Designing a minibinder against a J domain-containing protein

The starting design is a 92-residue helical minibinder that rests three of its helices against a J domain-containing protein from Hyphomicrobiales. All structures and binding outcomes described here are computed predictions, not experimental measurements.

Target sequence: MTDTSAEQLDWVVWNGSLGVSDKVAIGRVEIVDGVRMACLAPPYDVVGPFSLDELETQGRIAFGACFVMSLQRWKEDQVELRLEGRKQRAAFQKMFDFDEDDNQEHRETLELPLEGALEPAEIKSAFRRLAKTAHPDAGGSAEDYRRIAEARDALLAQFEGAS

Starting binder sequence: PSEELVEKLKESLIKLAEKVKERLKEEGREDEIEDAENSLALYLVMIERFDGGPLKDKYSDEEAEEMGMMIKYQMVKIYLGEDKVKEFLFNN

The predicted pose of the binder on its target:
Amino acid sequence: MTDTSAEQLDWVVWNGSLGVSDKVAIGRVEIVDGVRMACLAPPYDVVGPFSLDELETQGRIAFGACFVMSLQRWKEDQVELRLEGRKQRAAFQKMFDFDEDDNQEHRETLELPLEGALEPAEIKSAFRRLAKTAHPDAGGSAEDYRRIAEARDALLAQFEGAS
Amino acid sequence: PSEELVEKLKESLIKLAEKVKERLKEEGREDEIEDAENSLALYLVMIERFDGGPLKDKYSDEEAEEMGMMIKYQMVKIYLGEDKVKEFLFNN
Repeated sequence: MTDTSAEQLDWVVWNGSLGVSDKVAIGRVEIVDGVRMACLAPPYDVVGPFSLDELETQGRIAFGACFVMSLQRWKEDQVELRLEGRKQRAAFQKMFDFDEDDNQEHRETLELPLEGALEPAEIKSAFRRLAKTAHPDAGGSAEDYRRIAEARDALLAQFEGAS
Repeated sequence: PSEELVEKLKESLIKLAEKVKERLKEEGREDEIEDAENSLALYLVMIERFDGGPLKDKYSDEEAEEMGMMIKYQMVKIYLGEDKVKEFLFNN
């Protein structure tokens, strides 16, 4: 009996935030309790078993933040997939301070070291120190005060998390 | 990146995945462990073969370290939630 299902098609392993799109085939398939359970083909052959029926029905299956999807769906959804990957990368960069140009500018504004670990207390202390001289009473300007406050907020945002 | 860094990233990811799986067991979510193991398997292949070649031939050490942190972030966020990221990656 010949099956012309997902096991004969090409698929894509995708993770947009990592910039990964690898073409892959279905490898070994077994029937377990009436369900077709599959692994991927090399070099991803350590992936599995997973439900091939689910993959055919949904057109994709998730393994955490990674996806296996049909080649057709991958081609049709390119704009959406690229936007999703950029959003995921932006969220990561906000959390982990890996947008080096913006972070170095903020650190420079607060007279903090340009590299290395920062603690929230250090950021707050630097702001308070500079705010004394940026305050209008000390001859500073509202623009200067706003600039250091924005730098403080940007650097502190990396420590707040989702909650 | 150096071969030493790549192996260090893989070891670090494997250790993190063990902590994630332990927390899933503690929460009675053992049915998600197989998915986490498949996710880990994908990441380990990706680290070695990203976009058609060994990671060392395509990315600097800095880029590889960022990739490693992004992978760890995804592992914790997906299985345990964003509110656990600080606990598993920054605190302790």

On helix 2 of the binder, L42 sits among the target's V13, Y44, V47, F63 and C66. Helix 3 runs past the target's S17 and L18 and reaches a loop containing G64 and A65. Together with helix 4, it also meets F92, M95 and F96 on a target helix. Each variant below is made from the best design so far and compared with it, and all mutations are in the binder.

The first variant, Y79L, is predicted to be deleterious. The tyrosine on helix 3 forms a hydrogen bond to the backbone of target G64, whereas leucine has no hydroxyl and finds no lasting contact. Loss of that bond probably contributes, along with lost packing elsewhere, such as that of binder L42 against target V47.

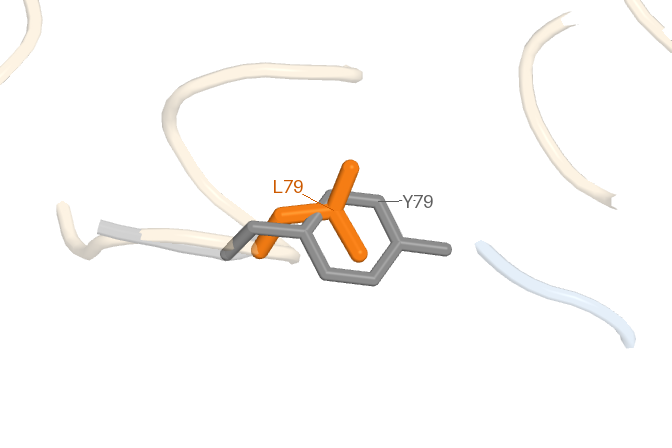
Y79L, with the old binder superimposed on the new pose, the old side chain in gray and the new in orange; target residues, blue in other close-ups, are too distant to appear. These views use one predicted model apiece and draw its polar contacts as dashes; a bond that most other predictions lack is treated as absent in the text.

E66D is predicted to be neutral. The glutamate on helix 3 forms a salt bridge with target R89 and lies against target F92. Aspartate, one carbon shorter, loses the bridge and only grazes the ring, which suggests that this charge pair adds little. The mutation is not retained.

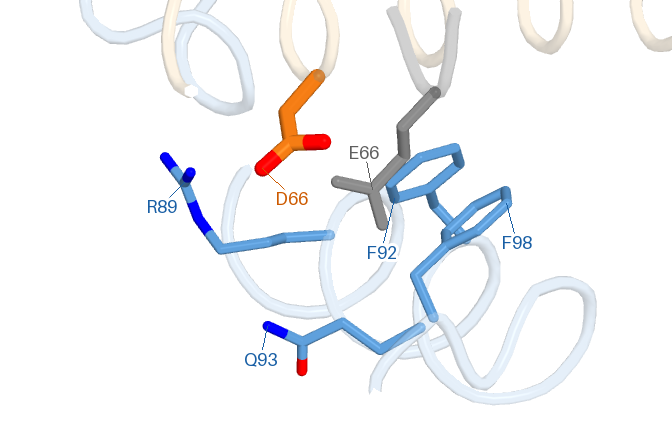
E66D beside target R89, F92, Q93 and F98.

L42K is predicted to destabilize the complex severely. Leucine fills the hydrophobic pocket facing helix 2, where a lysine would have to bury its charge, a likely reason for the penalty. The variant cannot be placed on the target with confidence, so its new contacts are unknown.

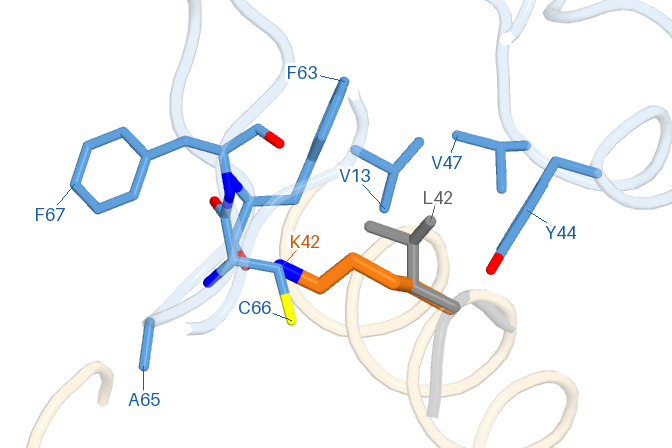
L42K, superimposed on the earlier design's pose, among target residues including V13, Y44, V47, F63 and C66.

With M70G, the modelled interface deteriorates sharply. Methionine reaches from helix 3 to target S17 and L18 on one side and R89 and F92 on the other. Glycine scarcely reaches L18 and F92, and binder Y43 also loses its contact with L18. The position appears to need a side chain that spans the space between these two target helices.

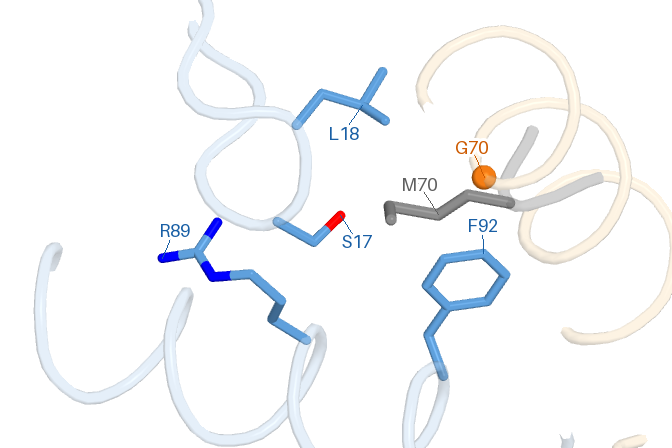
M70G with target S17, L18, R89 and F92.

I78T leaves predicted binding about the same and is not kept. Isoleucine on helix 3 touches target G64 and A65, while the smaller, more polar threonine touches only G64. A large hydrophobic group seems unnecessary beside this loop.

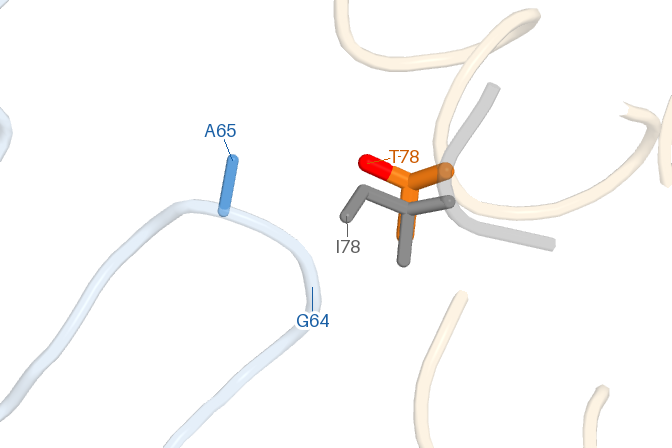
I78T next to target G64 and A65.

M70Q is predicted to be beneficial. Glutamine is similar in length to methionine and still lies against target L18 and F92, although the R89 contact goes. Its amide also forms a hydrogen bond to target S17, which methionine merely touched. Filling the space while satisfying a polar neighbor plausibly explains the gain, and this variant becomes the best design so far.

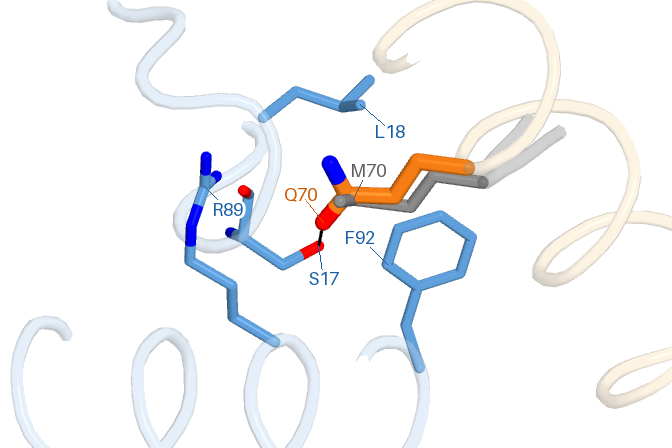
M70Q with target S17, L18, R89 and F92.

The double mutation Q70M/Q74L is predicted to destabilize the complex. The two helix 3 glutamines form hydrogen bonds to target S17 and N15, respectively. Their replacements offer only packing, methionine against target L18, Q88, R89 and F92, and leucine against S17 and L18. On helix 2, binder S39 and Y43 gain hydrogen bonds while D35 and N38 lose theirs. Undoing M70Q probably accounts for some of the decline, but the share due to Q74L is not isolated. Both glutamines stay.

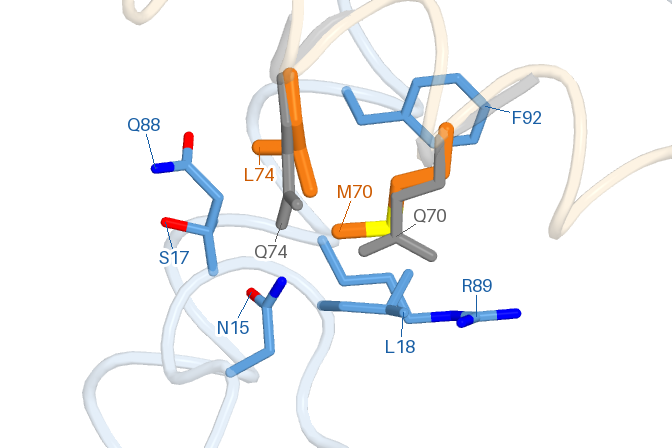
Q70M/Q74L, with the old binder superimposed on the new pose, near target N15, S17, L18, Q88, R89 and F92.

With E66Y/I78S, the modelled interface improves. Tyrosine keeps the glutamate's contact with target F92, now setting one aromatic ring against another. Farther along helix 3, serine still touches target G64 and replaces isoleucine's packing against A65 with a hydrogen bond to that residue's backbone. Binder Q70 also gains a bond to the backbone of target S17. Either mutation or both could be responsible, and the pair is carried forward with M70Q.

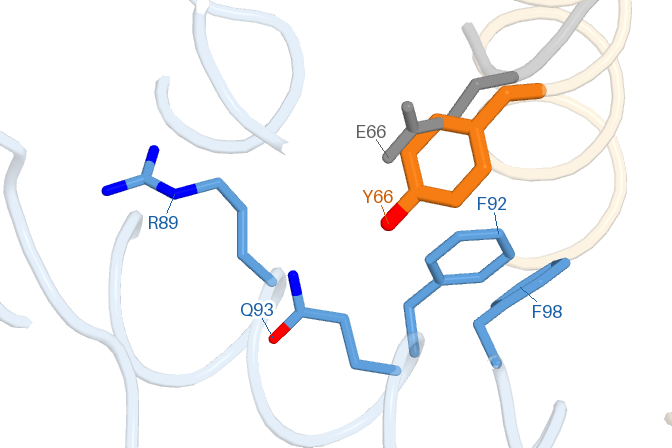
E66Y beside target R89, F92, Q93 and F98.

F90W is predicted to be neutral. Phenylalanine on helix 4 rests against target F96, whereas the larger tryptophan makes no persistent contact with the target. The original contact therefore seems dispensable, but the replacement offers no advantage and is dropped.

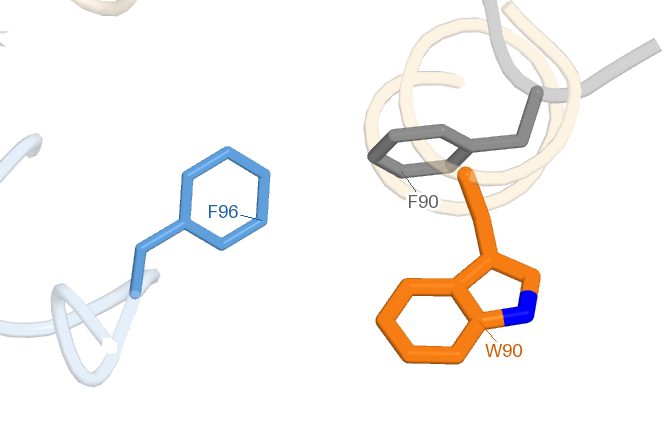
F90W and target F96.

Q74L/K77E is predicted to be strongly deleterious. On helix 3, leucine trades the glutamine's hydrogen bonds to target N15 and S17 for packing against S17 and L18. Glutamate reverses the lysine's charge and loses its hydrogen bond to target Q88. The binder shifts on the target, and its N38 loses a bond to the backbone of target G48. Both variants containing Q74L thus fare poorly, consistent with a need for an amide here, although neither tests that mutation alone.

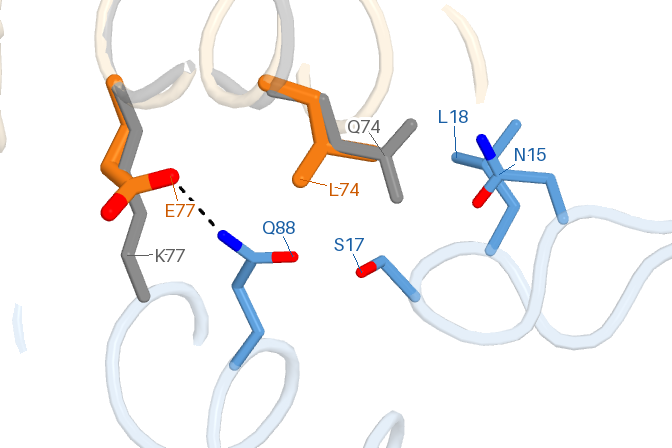
Q74L/K77E, with the old binder superimposed on the new pose, near target N15, S17, L18 and Q88.

The modelled interface deteriorates with Y43L/M69V. Tyrosine on helix 2 touches both L18 and C66 of the target, but leucine reaches only C66. Valine on helix 3 keeps the methionine's partners, target F92 and F96. The lost L18 contact is one possible cause, though the smaller valine may also pack less well. New contacts from binder S39 and M46 evidently do not compensate.

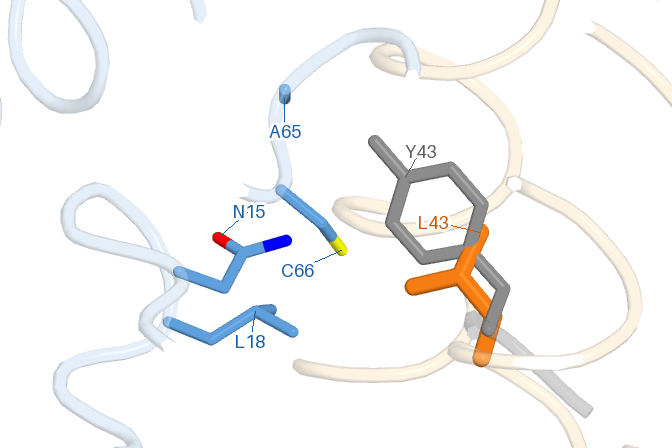
Y43L with target N15, L18, A65 and C66.

M69W/Y73I is predicted to destabilize the complex greatly. Tryptophan retains the methionine's contacts with target F92 and F96. One turn along helix 3, however, the tyrosine that covered target A91, F92, M95 and F96 gives way to an isoleucine that only brushes M95. The binder moves, and its Q70 parts from F92. Loss of the broad tyrosine ring is a reasonable explanation, but the bulk of tryptophan could also drive the shift.

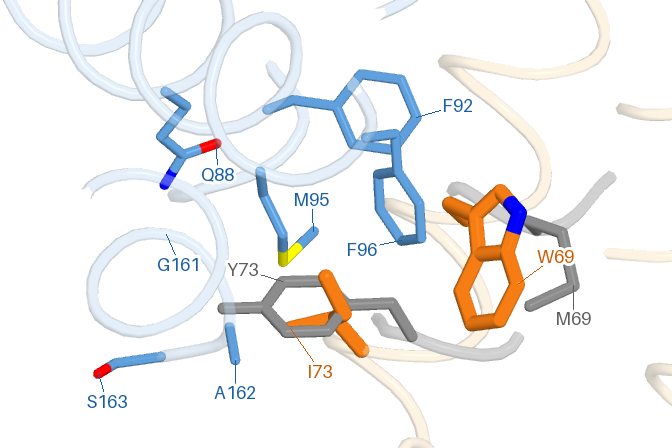
M69W/Y73I with target residues including Q88, F92, M95 and F96.

For I71F, the prediction is strongly deleterious. Both side chains reach from helix 3 to target L18, so the contacts do not explain the result. A rigid aromatic ring may simply fit poorly in a space suited to isoleucine.

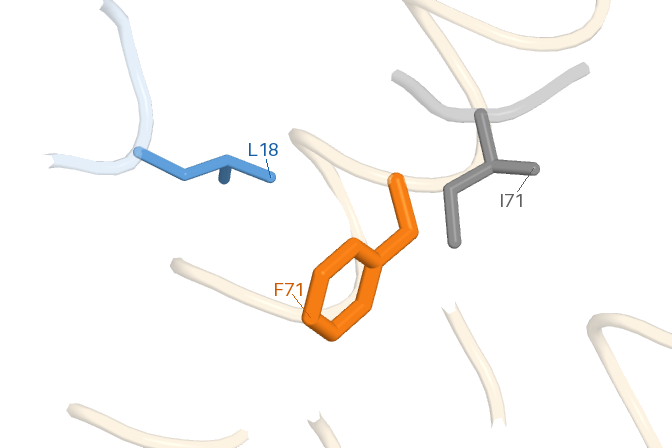
I71F and target L18.

V45I/F90N is predicted to be deleterious. Valine on helix 2 lies against the target loop residues P43 and Y44, while isoleucine, despite its extra carbon, keeps only Y44. Asparagine on helix 4 gives up the contact with target F96. Since F90W lost that contact without penalty, the cause may be the fit of isoleucine or the polarity of asparagine, and this variant cannot distinguish them.

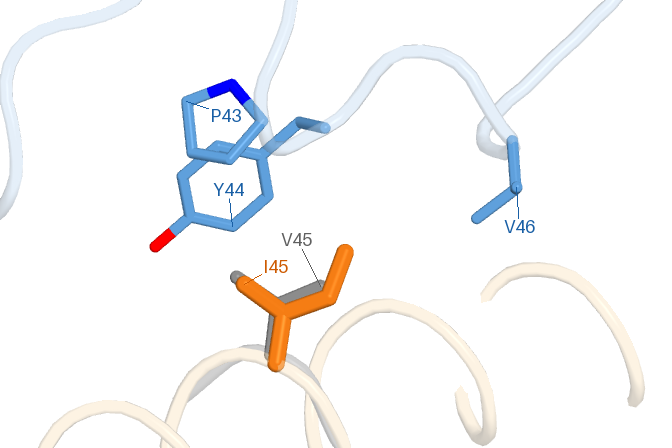
V45I, with the old binder superimposed on the new pose, beside target P43, Y44 and V46.

S39F makes the modelled interface deteriorate markedly. Serine on helix 2 sits against target F63, and phenylalanine extends that contact to G64. Binder Y43 and R49 gain contacts too, but binder D35 leaves F63, and binder S78 loses both its packing against G64 and its hydrogen bond to target A65. The ring appears to crowd other binder residues away from this loop.

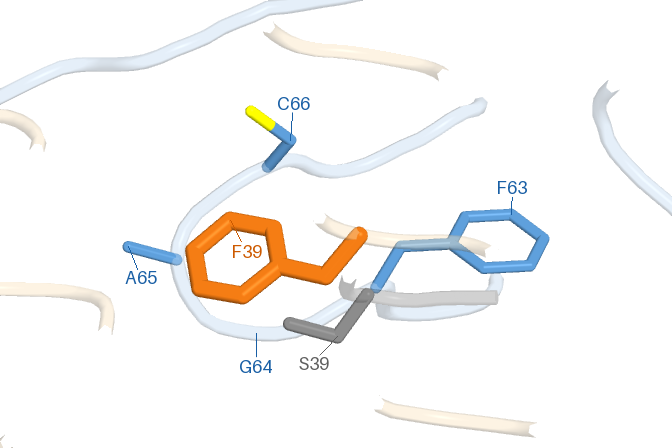
S39F with target F63, G64, A65 and C66.

D35N is predicted to stabilize the complex. Both side chains on helix 2 touch target F63, but the hydrogen bond to the target backbone moves from G64 to A62. Binder S39 gains a bond to the F63 backbone, and binder M46 regains contact with target C66. Unlike charged aspartate, asparagine can donate hydrogen bonds as well as accept them, which may suit this stretch of backbone. The mutation joins the best design so far.

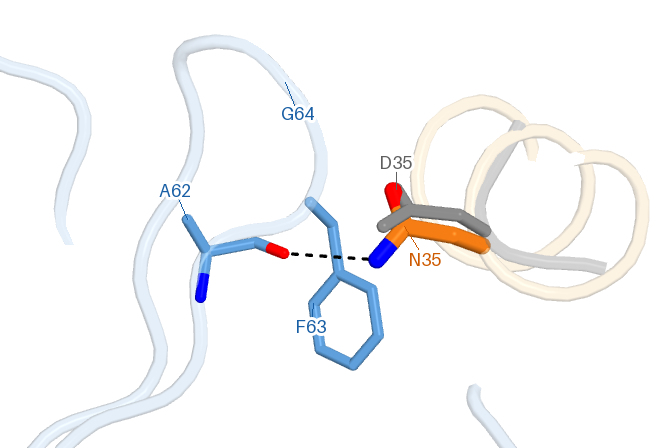
D35N beside target A62, F63 and G64.

F90V is predicted to be neutral and is not carried forward. Valine loses the phenylalanine's contact with target F96, while binder Y73 gains a hydrogen bond to the backbone of target A91 and binder V85 meets target M95. These gains may offset the loss, or the contact may matter little, as F90W suggested.

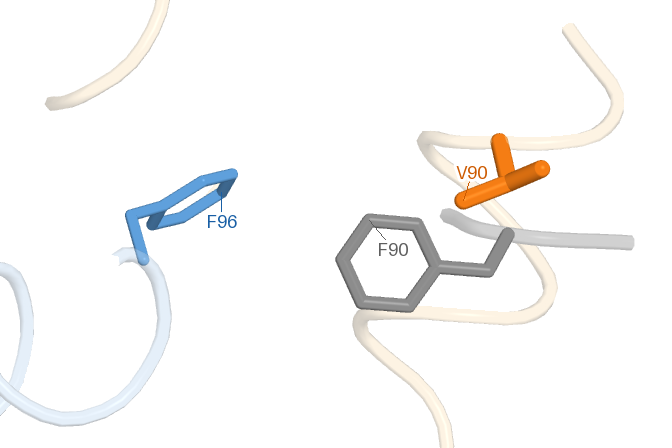
F90V and target F96.

With A41M, predicted binding is essentially unchanged. Methionine on helix 2 touches the same target loop residues as alanine, V46 and V47. Elsewhere, binder N38 and V85 gain packing and binder L89 loses it. The site seems to tolerate a longer side chain without rewarding it, and alanine stays.

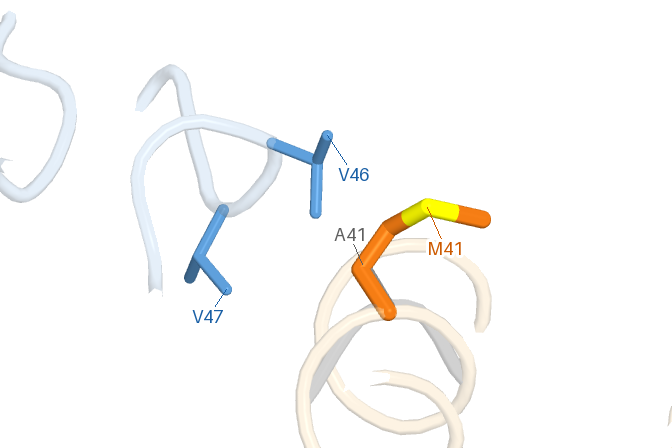
A41M, with the old binder superimposed on the new pose, next to target V46 and V47.

The best design overall is D35N/E66Y/M70Q/I78S. It is predicted to bind far better than the starting design, and its interface is modelled with confidence.

Final binder sequence: PSEELVEKLKESLIKLAEKVKERLKEEGREDEIENAENSLALYLVMIERFDGGPLKDKYSDEEAEYMGMQIKYQMVKSYLGEDKVKEFLFNN

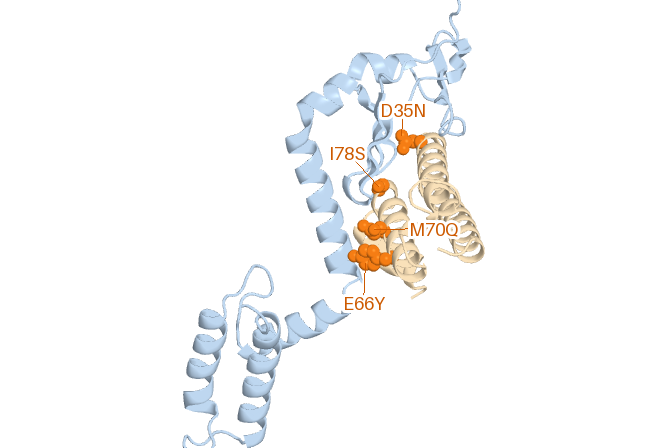
The whole final complex, with the target in pale blue, the binder in pale orange and the side chains that differ from the start as orange spheres.

Against this target, the predictions favor a binder built around well-fitted hydrophobic contacts. Binder L42 fills the pocket around target V13 and F63, and binder I71 meets target L18. Paired mutations suggest, less firmly, keeping binder Y43 against L18, V45 against the target's P43 and Y44, and M69 and Y73 against its F92 and F96.

Around these contacts, the predictions favor uncharged side chains that form hydrogen bonds. Binder Q70, and probably Q74, suit the target's S17 and N15. Binder N35, a small S39 and Y79 engage the target backbone from A62 to G64. Binder S78 extends this network to target A65, although its predicted benefit is seen only together with Y66. Binder positions 41 and 90 tolerate the hydrophobic replacements tried, and the salt bridge to target R89 appears optional. The changes to avoid in the binder are a charge at 42, loss of the side chain at 70, a bulky ring at 39 or 71, and replacement of a hydrogen-bonding side chain by leucine at 79 and probably at 74.